Student: Which surface does this antibody Fv cover?

Tutor: A patch of loops, with adjoining strand and helix residues, on the UPF0434 protein B1813_09265 from Actinomycetes.

Student: Here are the sequences, numbered sequentially along each chain rather than by an antibody scheme.

Target: MAVTLDPQLLDILACPAPDHAPLTPGTPEDPEADALTCTSCGRVYEVRDGIPVLLLDEAVIADESASSDVPPDAEKSTSDGA

Starting Fv: VH: QVQLQESGPGLVKPSETLSLTCTVSGFSVSNYALHWVRQAPGKGLEWLGVINSAGRAYYNTPFTSRLTISVDTSKNQFSLKLSSVTAADTAVYYCARMYYSALDHWGQGTLVTVSS VL: EIVLTQSPDFQSVTPKEKVTITCRASQSVNIYLHWYQQKPDQSPKLLIKHATKSVSGIPSRFSGSGSGTDFTLTINSLEAEDAATYYCQQHFDSPVTFGQGTKLEIK

The two are predicted to dock like this:
């Protein structure tokens, strides 16, 4: 099920991890997942019944963080740059 | 290839403002969280703060009143200003890039000495 | 603030020996624990990420284990070039913190 968050709410939400970076809907593997993914650290937070669960001890790391020392931006995001 | 390079004055007088710039290449400052870390001579690593890809900065608690981290996307640089310095601020200052929670690339570091 | 306590602070070691360095967190940091090597007059270099994950370009003799509060960096057959100070660092919660460091010297 796709995440249906208010766009204005999404703009003010931040990852609770030290970088406090913006969150994007879904996961890298599934943009339609009921989740939010940190654009900096790759932590994934569940959305339960439309409510983001922004708790550090419930987050999981996205699979891409385990696969390479080279940032995906350097190899896979050629059109977007770093 | 990813590179970071600190620059700025190596000598700063007490009570003045320490100002450093990190120039990066091989990536855009707007796409990563970027950190400042320092190390007093003979001591361990101390985290100062971060500026994230949205341009928002967050600081370690002892520095919240004195530290400003900022970014200049047009120059692909980010900067540190530490006001009201004392001898306790003498350290090697590092800039570093974060990728998936780890600091995967570091600058070479620059020594700043606070002395009369 | 999450305190990371390393043990030992200092160890004099013989080449070819197995070396173990520990890092204990004052509260759980899950897997968000990283290890860095700093040789004299050099910048820190990432050795192990997310407690156990290898880093490209790092010799396979370096490995990490643990999760939660107790973490270990292991050097399976020490080489002379491994004389350095080793730091653990957590990125679980703000502020980012480092351990106090473990200095390894060659006997």
């Amino acid at each position: 099920m796709a995440v249906t968050l208010d766009p204005q709410l999404l703009d003010i939400l931040a990852c609770p991890a030290p970088d406090h970076a913006p969150l994007t809907p879904g996961t890298p593997e599934d943009p339609e997942a009921d989740a939010l993914t940190c654009t900096s650290c790759g932590r994934v937070y569940e959305v339960r019944d439309g409510i983001p669960v922004l708790l550090l001890d419930e987050a999981v790391i996205a699979d891409e963080s385990a696969s390479s020392d080279v940032p995906p931006d350097a190899e896979k995001s050629t059109s977007d740059g770093a | 290839q990813v590179q970071l390079q600190e620059s700025g004055p190596g000598l700063v007088k007490p009570s003045e403002t320490l100002s450093l710039t990190c120039t990066v290449s091989g990536f855009s400052v707007s796409n990563y969280a970027l950190h400042w870390v320092r190390q007093a001579p003979g001591k361990g690593l101390e985290w100062l703060g971060v500026i994230n890809s949205a341009g928002r900065a967050y600081y370690n608690t002892p520095f919240t009143s004195r530290l400003t981290i900022s970014v200049d996307t047009s120059k692909n640089q980010f900067s540190l200003k530490l006001s009201s310095v004392t001898a306790a601020d003498t350290a090697v200052y590092y800039c570093a890039r974060m990728y998936y929670s780890a600091l995967d690339h570091w600058g070479q570091g620059t020594l700043v000495t606070v002395s009369s | 603030e999450i305190v990371l306590t390393q043990s030992p602070d200092f160890q004099s070691v013989t080449p070819k020996e197995k070396v173990t360095i520990t890092c204990r967190a004052s509260q759980s940091v899950n897997i968000y624990l990283h290890w860095y090597q700093q040789k004299p007059d050099q910048s820190p270099k990432l050795l192990i990420k997310h407690a156990t994950k290898s880093v490209s370009g790092i010799p396979s003799r370096f490995s990490g284990s643990g999760s939660g509060t107790d973490f270990t960096l292991t050097i399976n057959s020490l080489e002379a070039e491994d004389a350095a100070t080793y730091y653990c660092q957590q990125h679980f919660d703000s502020p980012v913190t480092f351990g106090q460091g473990t200095k390894l010297e060659i006997k």

Tutor: The structures are computed, so every effect on binding is a prediction, not a measurement.

Student: What does heavy-chain N31D do in CDR-H1?

Tutor: Predicted affinity is essentially unchanged. Neither side chain makes lasting contact with the target, so the starting Fv remains the working design.

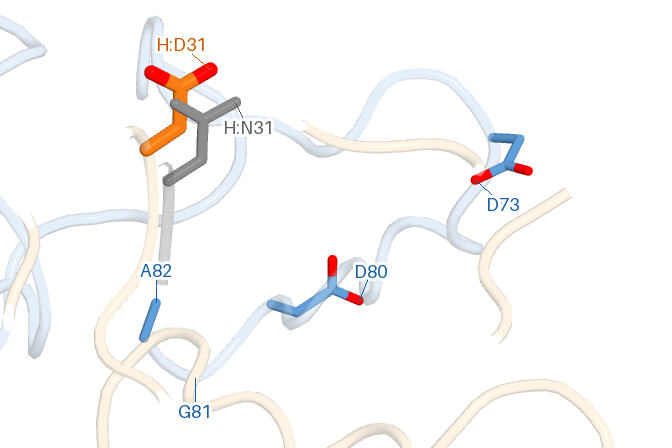
Heavy-chain N31D with target D73 and D80, showing the old side chain in gray, the new in orange and the target in blue. Throughout, dashed lines are the polar contacts of just the one model drawn; only those that persist from model to model count as bonds in the text.

Student: And heavy-chain A54Y with Y58L, in CDR-H2?

Tutor: Predicted affinity falls sharply. Heavy-chain A54 rests against target P22, and Y58 against target H20. The variant cannot be placed reliably, leaving the responsible change unknown.

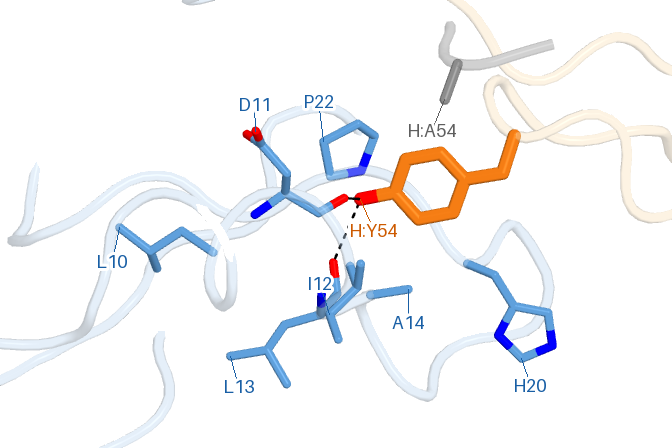
Heavy-chain A54Y with target A14, H20 and P22.

Student: What about light-chain S94Y, in CDR-L3?

Tutor: It is predicted to impair binding severely. The serine lies against target P18, where a bulky ring may not fit, though there is no dependable model of the variant to confirm that.

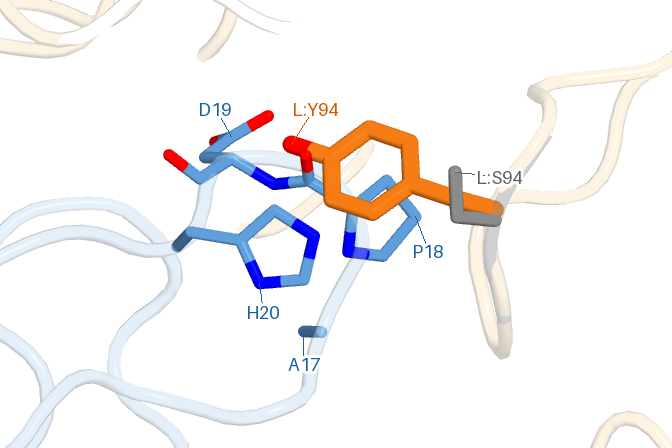
Light-chain S94Y, overlaid on the earlier pose, with target P18 and H20.

Student: Suppose CDR-H3 takes heavy-chain Y99F and Y100F?

Tutor: Predicted affinity falls steeply. Heavy-chain Y99 grazes target S40, while Y100 forms a backbone hydrogen bond with it and touches target C41, G42, A62 and E64. Only hydroxyls are removed, and with the variant's placement uncertain, these contacts don't explain the loss.

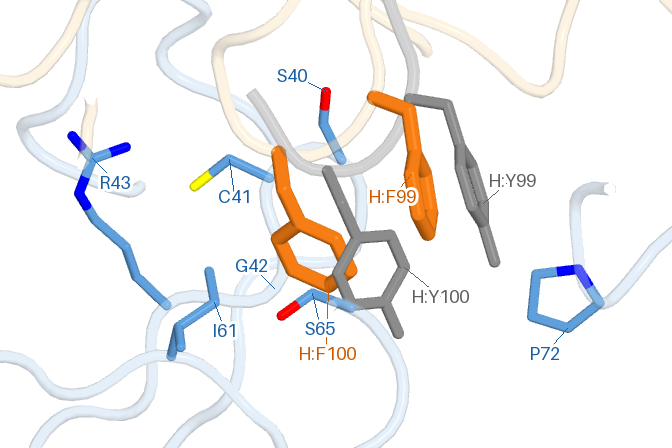
Heavy-chain Y99F and Y100F, overlaid on the earlier pose, with target S40, C41 and G42.

Student: How do light-chain H91V and S94T fare in CDR-L3?

Tutor: Together they are predicted to impair binding. The histidine touches target P18 and hydrogen-bonds to target D19 and R43; valine retains only a backbone bond to R43. Threonine still meets P18, but the Fv shifts and light-chain F92 loses its backbone bond to R43. The lost polar contacts may be responsible, though neither change is isolated.

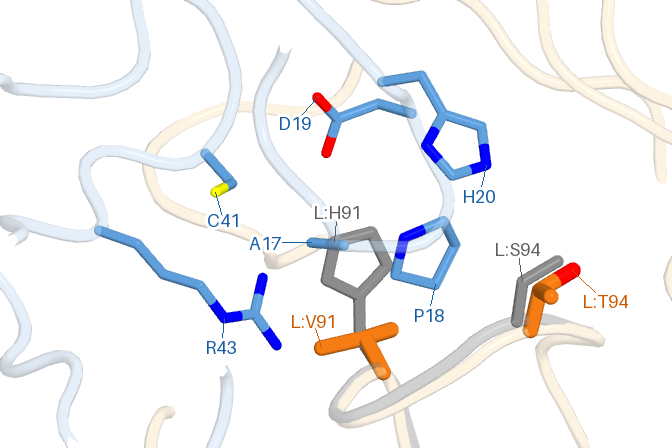
Light-chain H91V and S94T with target P18, D19 and R43.

Student: And light-chain H91D alone?

Tutor: Predicted affinity rises, and this becomes the working design. Aspartate gives up target P18 and D19 but adds a salt bridge to the backbone bond with target R43. As the Fv shifts, heavy-chain S53 gains hydrogen bonds to target T39 and S40, while heavy-chain Y100 loses its backbone bond. Pairing with the positive arginine probably outweighs the losses.

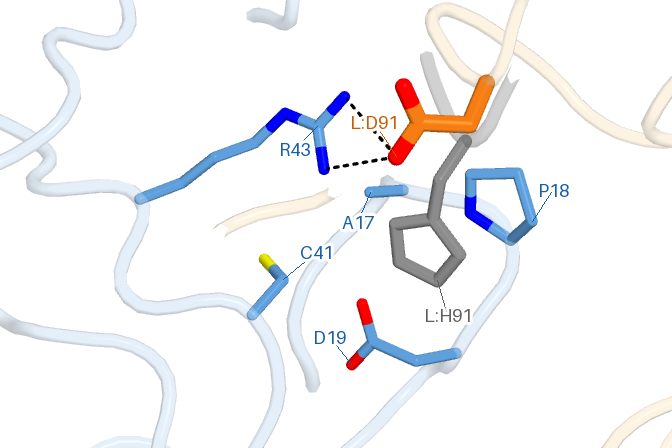
Light-chain H91D with target P18, D19 and R43.

Student: What happens with heavy-chain S101R in CDR-H3 plus light-chain N30Y in CDR-L1?

Tutor: There is a large fall in predicted affinity. The serine brushes target C41, R43 and I61, and the asparagine hydrogen-bonds to target D57. Crowding, repulsion from R43 or lost hydrogen bonds could contribute, but no trustworthy complex emerges.

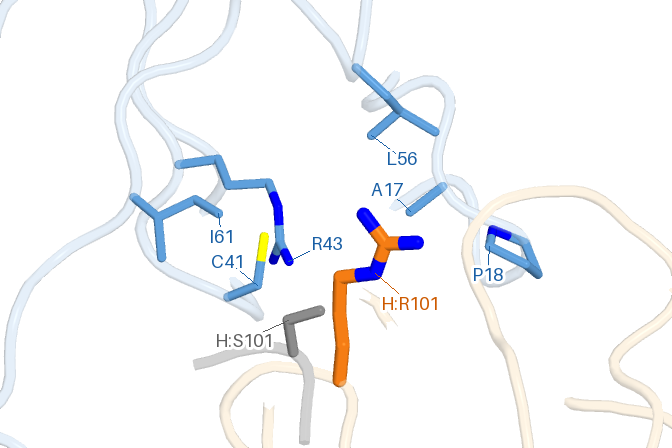
Heavy-chain S101R with target C41, R43 and I61.

Student: What about heavy-chain Y58T?

Tutor: That change is predicted to impair binding. Both side chains touch target H20, but the broad aromatic ring probably covers histidine better than threonine can.

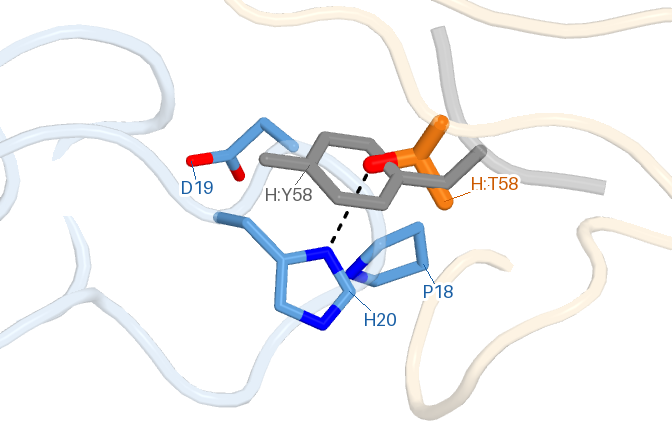
Heavy-chain Y58T with target P18, D19 and H20.

Student: And heavy-chain S101Y with light-chain F92I, in the two CDR3 loops?

Tutor: Predicted affinity falls a long way. A large ring replaces the small serine beside target C41, and the phenylalanine lying against target L56 and D57 is gone. Either could matter, since the new arrangement is too uncertain to read.

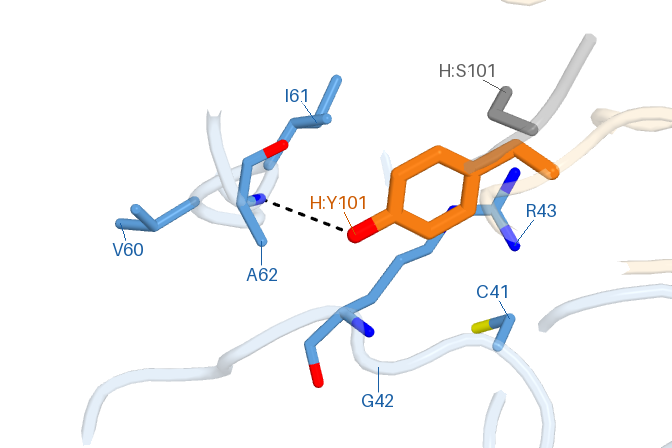
Heavy-chain S101Y with target C41, R43 and I61.

Student: How about heavy-chain M98L and Y99L, in CDR-H3?

Tutor: The pair is predicted to impair binding. At position 98, leucine keeps methionine's contacts with target S40 and C41 but loses target D19. Position 99 stays marginal, skimming target S68 instead of E64. Heavy-chain S53 also loses its hydrogen bonds to S40, which may contribute.

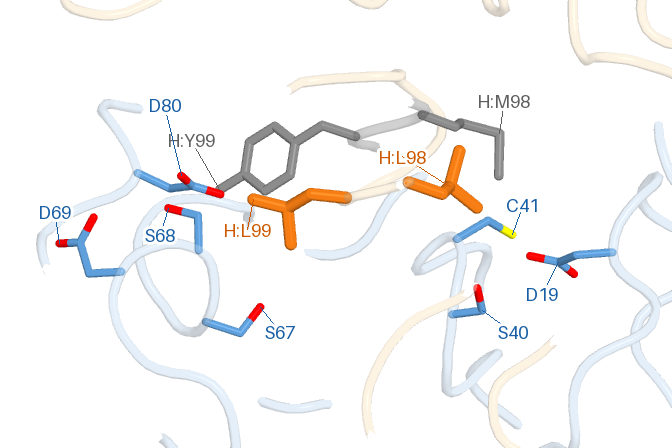
Heavy-chain M98L and Y99L with target D19, S40 and C41.

Student: And heavy-chain M98E?

Tutor: It is predicted to improve binding and joins the working design. Glutamate still touches target D19, lets go of target C41 and hydrogen-bonds to target S40. Heavy-chain Y100 regains its backbone bond to S40, while heavy-chain S53 loses its bonds to that loop. The new hydrogen bonding apparently offsets having a negative charge near D19.

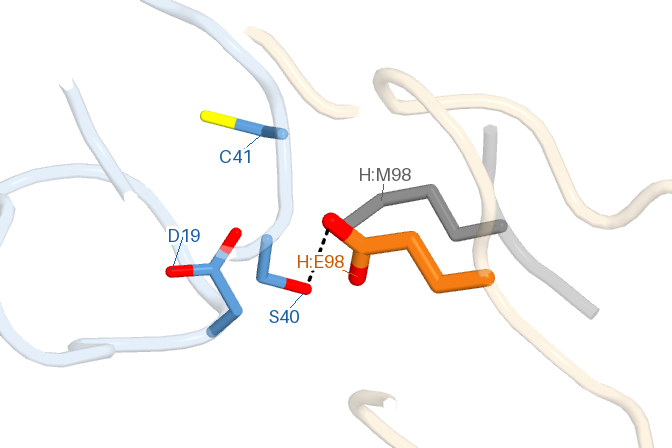
Heavy-chain M98E with target D19, S40 and C41.

Student: What does light-chain F92R do?

Tutor: Predicted affinity falls sharply. Arginine keeps contact with target L56 and forms a salt bridge with target D57, but the Fv shifts and light-chain D93 leaves L56. Aromatic packing seems to be worth more here than a charge pair.

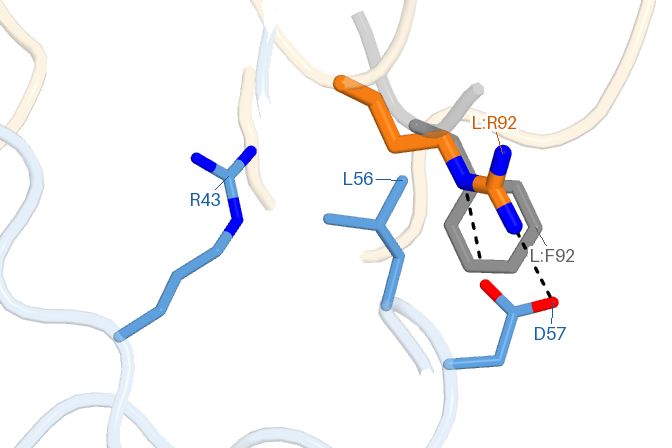
Light-chain F92R with target R43, L56 and D57.

Student: Suppose heavy-chain S101T accompanies light-chain D91W?

Tutor: That variant is predicted to impair binding greatly. The serine sits against target C41, and the aspartate pairs with target R43. Tryptophan cannot supply that salt bridge, a plausible cause, but the complex is unresolved and threonine may contribute too.

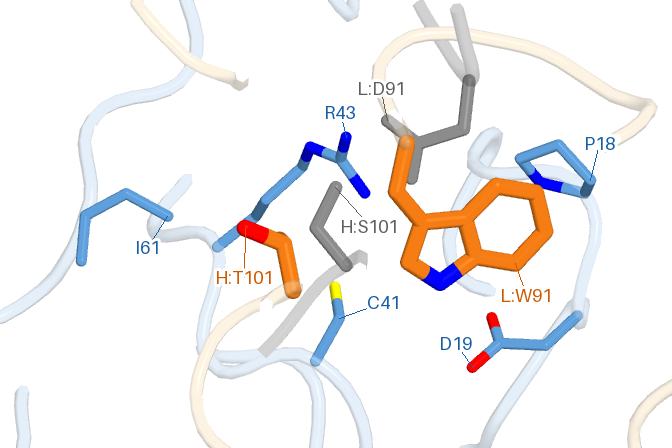
Light-chain D91W and heavy-chain S101T with target C41 and R43.

Student: What about light-chain N30H with S94E?

Tutor: Predicted affinity rises, and both enter the working design. Where asparagine now only grazes target D57, histidine presses against it and forms a hydrogen bond. Glutamate preserves serine's contact with target P18 and reaches target H20 with a hydrogen bond. The Fv also shifts, and neither change can take sole credit.

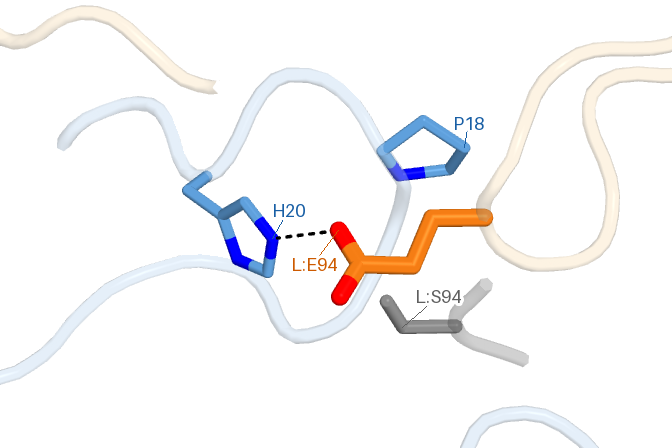
Light-chain S94E with target P18 and H20.

Student: And heavy-chain E98M, together with light-chain S54L in CDR-L2?

Tutor: Predicted affinity falls steeply. Methionine touches target D19 but lacks the hydrogen bond to target S40, while leucine loses serine's faint contact with target S68. The earlier gain from heavy-chain M98E suggests that reversing it explains at least part of the drop.

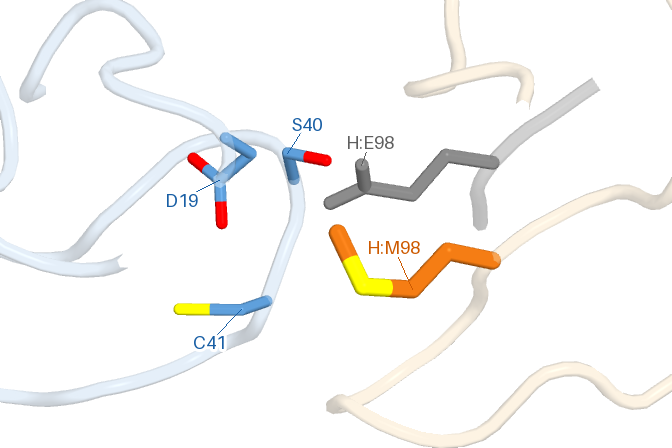
Heavy-chain E98M with target D19, S40 and C41.

Student: Which design comes out best overall?

Tutor: The one carrying heavy-chain M98E and light-chain N30H, H91D and S94E. Its predicted affinity is far above the starting Fv's, with moderate confidence in the modeled interface.

Final Fv: VH: QVQLQESGPGLVKPSETLSLTCTVSGFSVSNYALHWVRQAPGKGLEWLGVINSAGRAYYNTPFTSRLTISVDTSKNQFSLKLSSVTAADTAVYYCAREYYSALDHWGQGTLVTVSS VL: EIVLTQSPDFQSVTPKEKVTITCRASQSVHIYLHWYQQKPDQSPKLLIKHATKSVSGIPSRFSGSGSGTDFTLTINSLEAEDAATYYCQQDFDEPVTFGQGTKLEIK

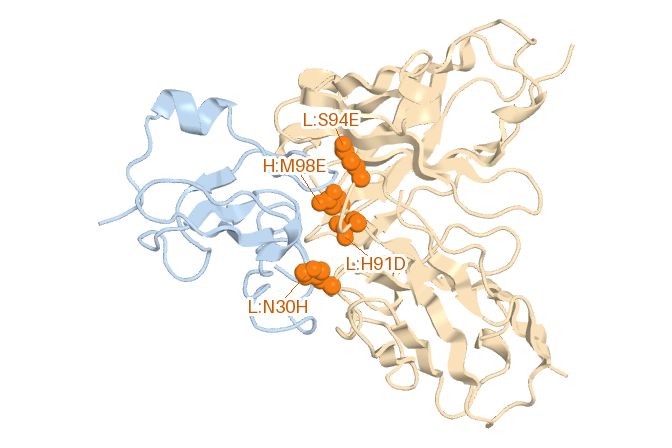
The final complex, with the target pale blue, the binder pale orange and side chains that differ from the start as orange spheres.

Student: So what does this target want from a binder?

Tutor: The predictions favor well-placed polar partners: aspartate at light-chain 91 for target R43, and glutamate at heavy-chain 98 for target S40. Light-chain H30 and E94 are favored as a pair, bonding to target D57 and H20.

Around these, they favor keeping aromatic rings at heavy-chain 58, against target H20, and light-chain 92, against target L56 and D57. Heavy-chain N52 and Y100 hydrogen-bond to the target's backbone, though no variant isolates either.

They argue against tyrosine at light-chain 94 and against trading the ring at light-chain 92 for arginine, even with a salt bridge gained. Enlarging heavy-chain S101 also looks risky, although that evidence comes only from paired changes.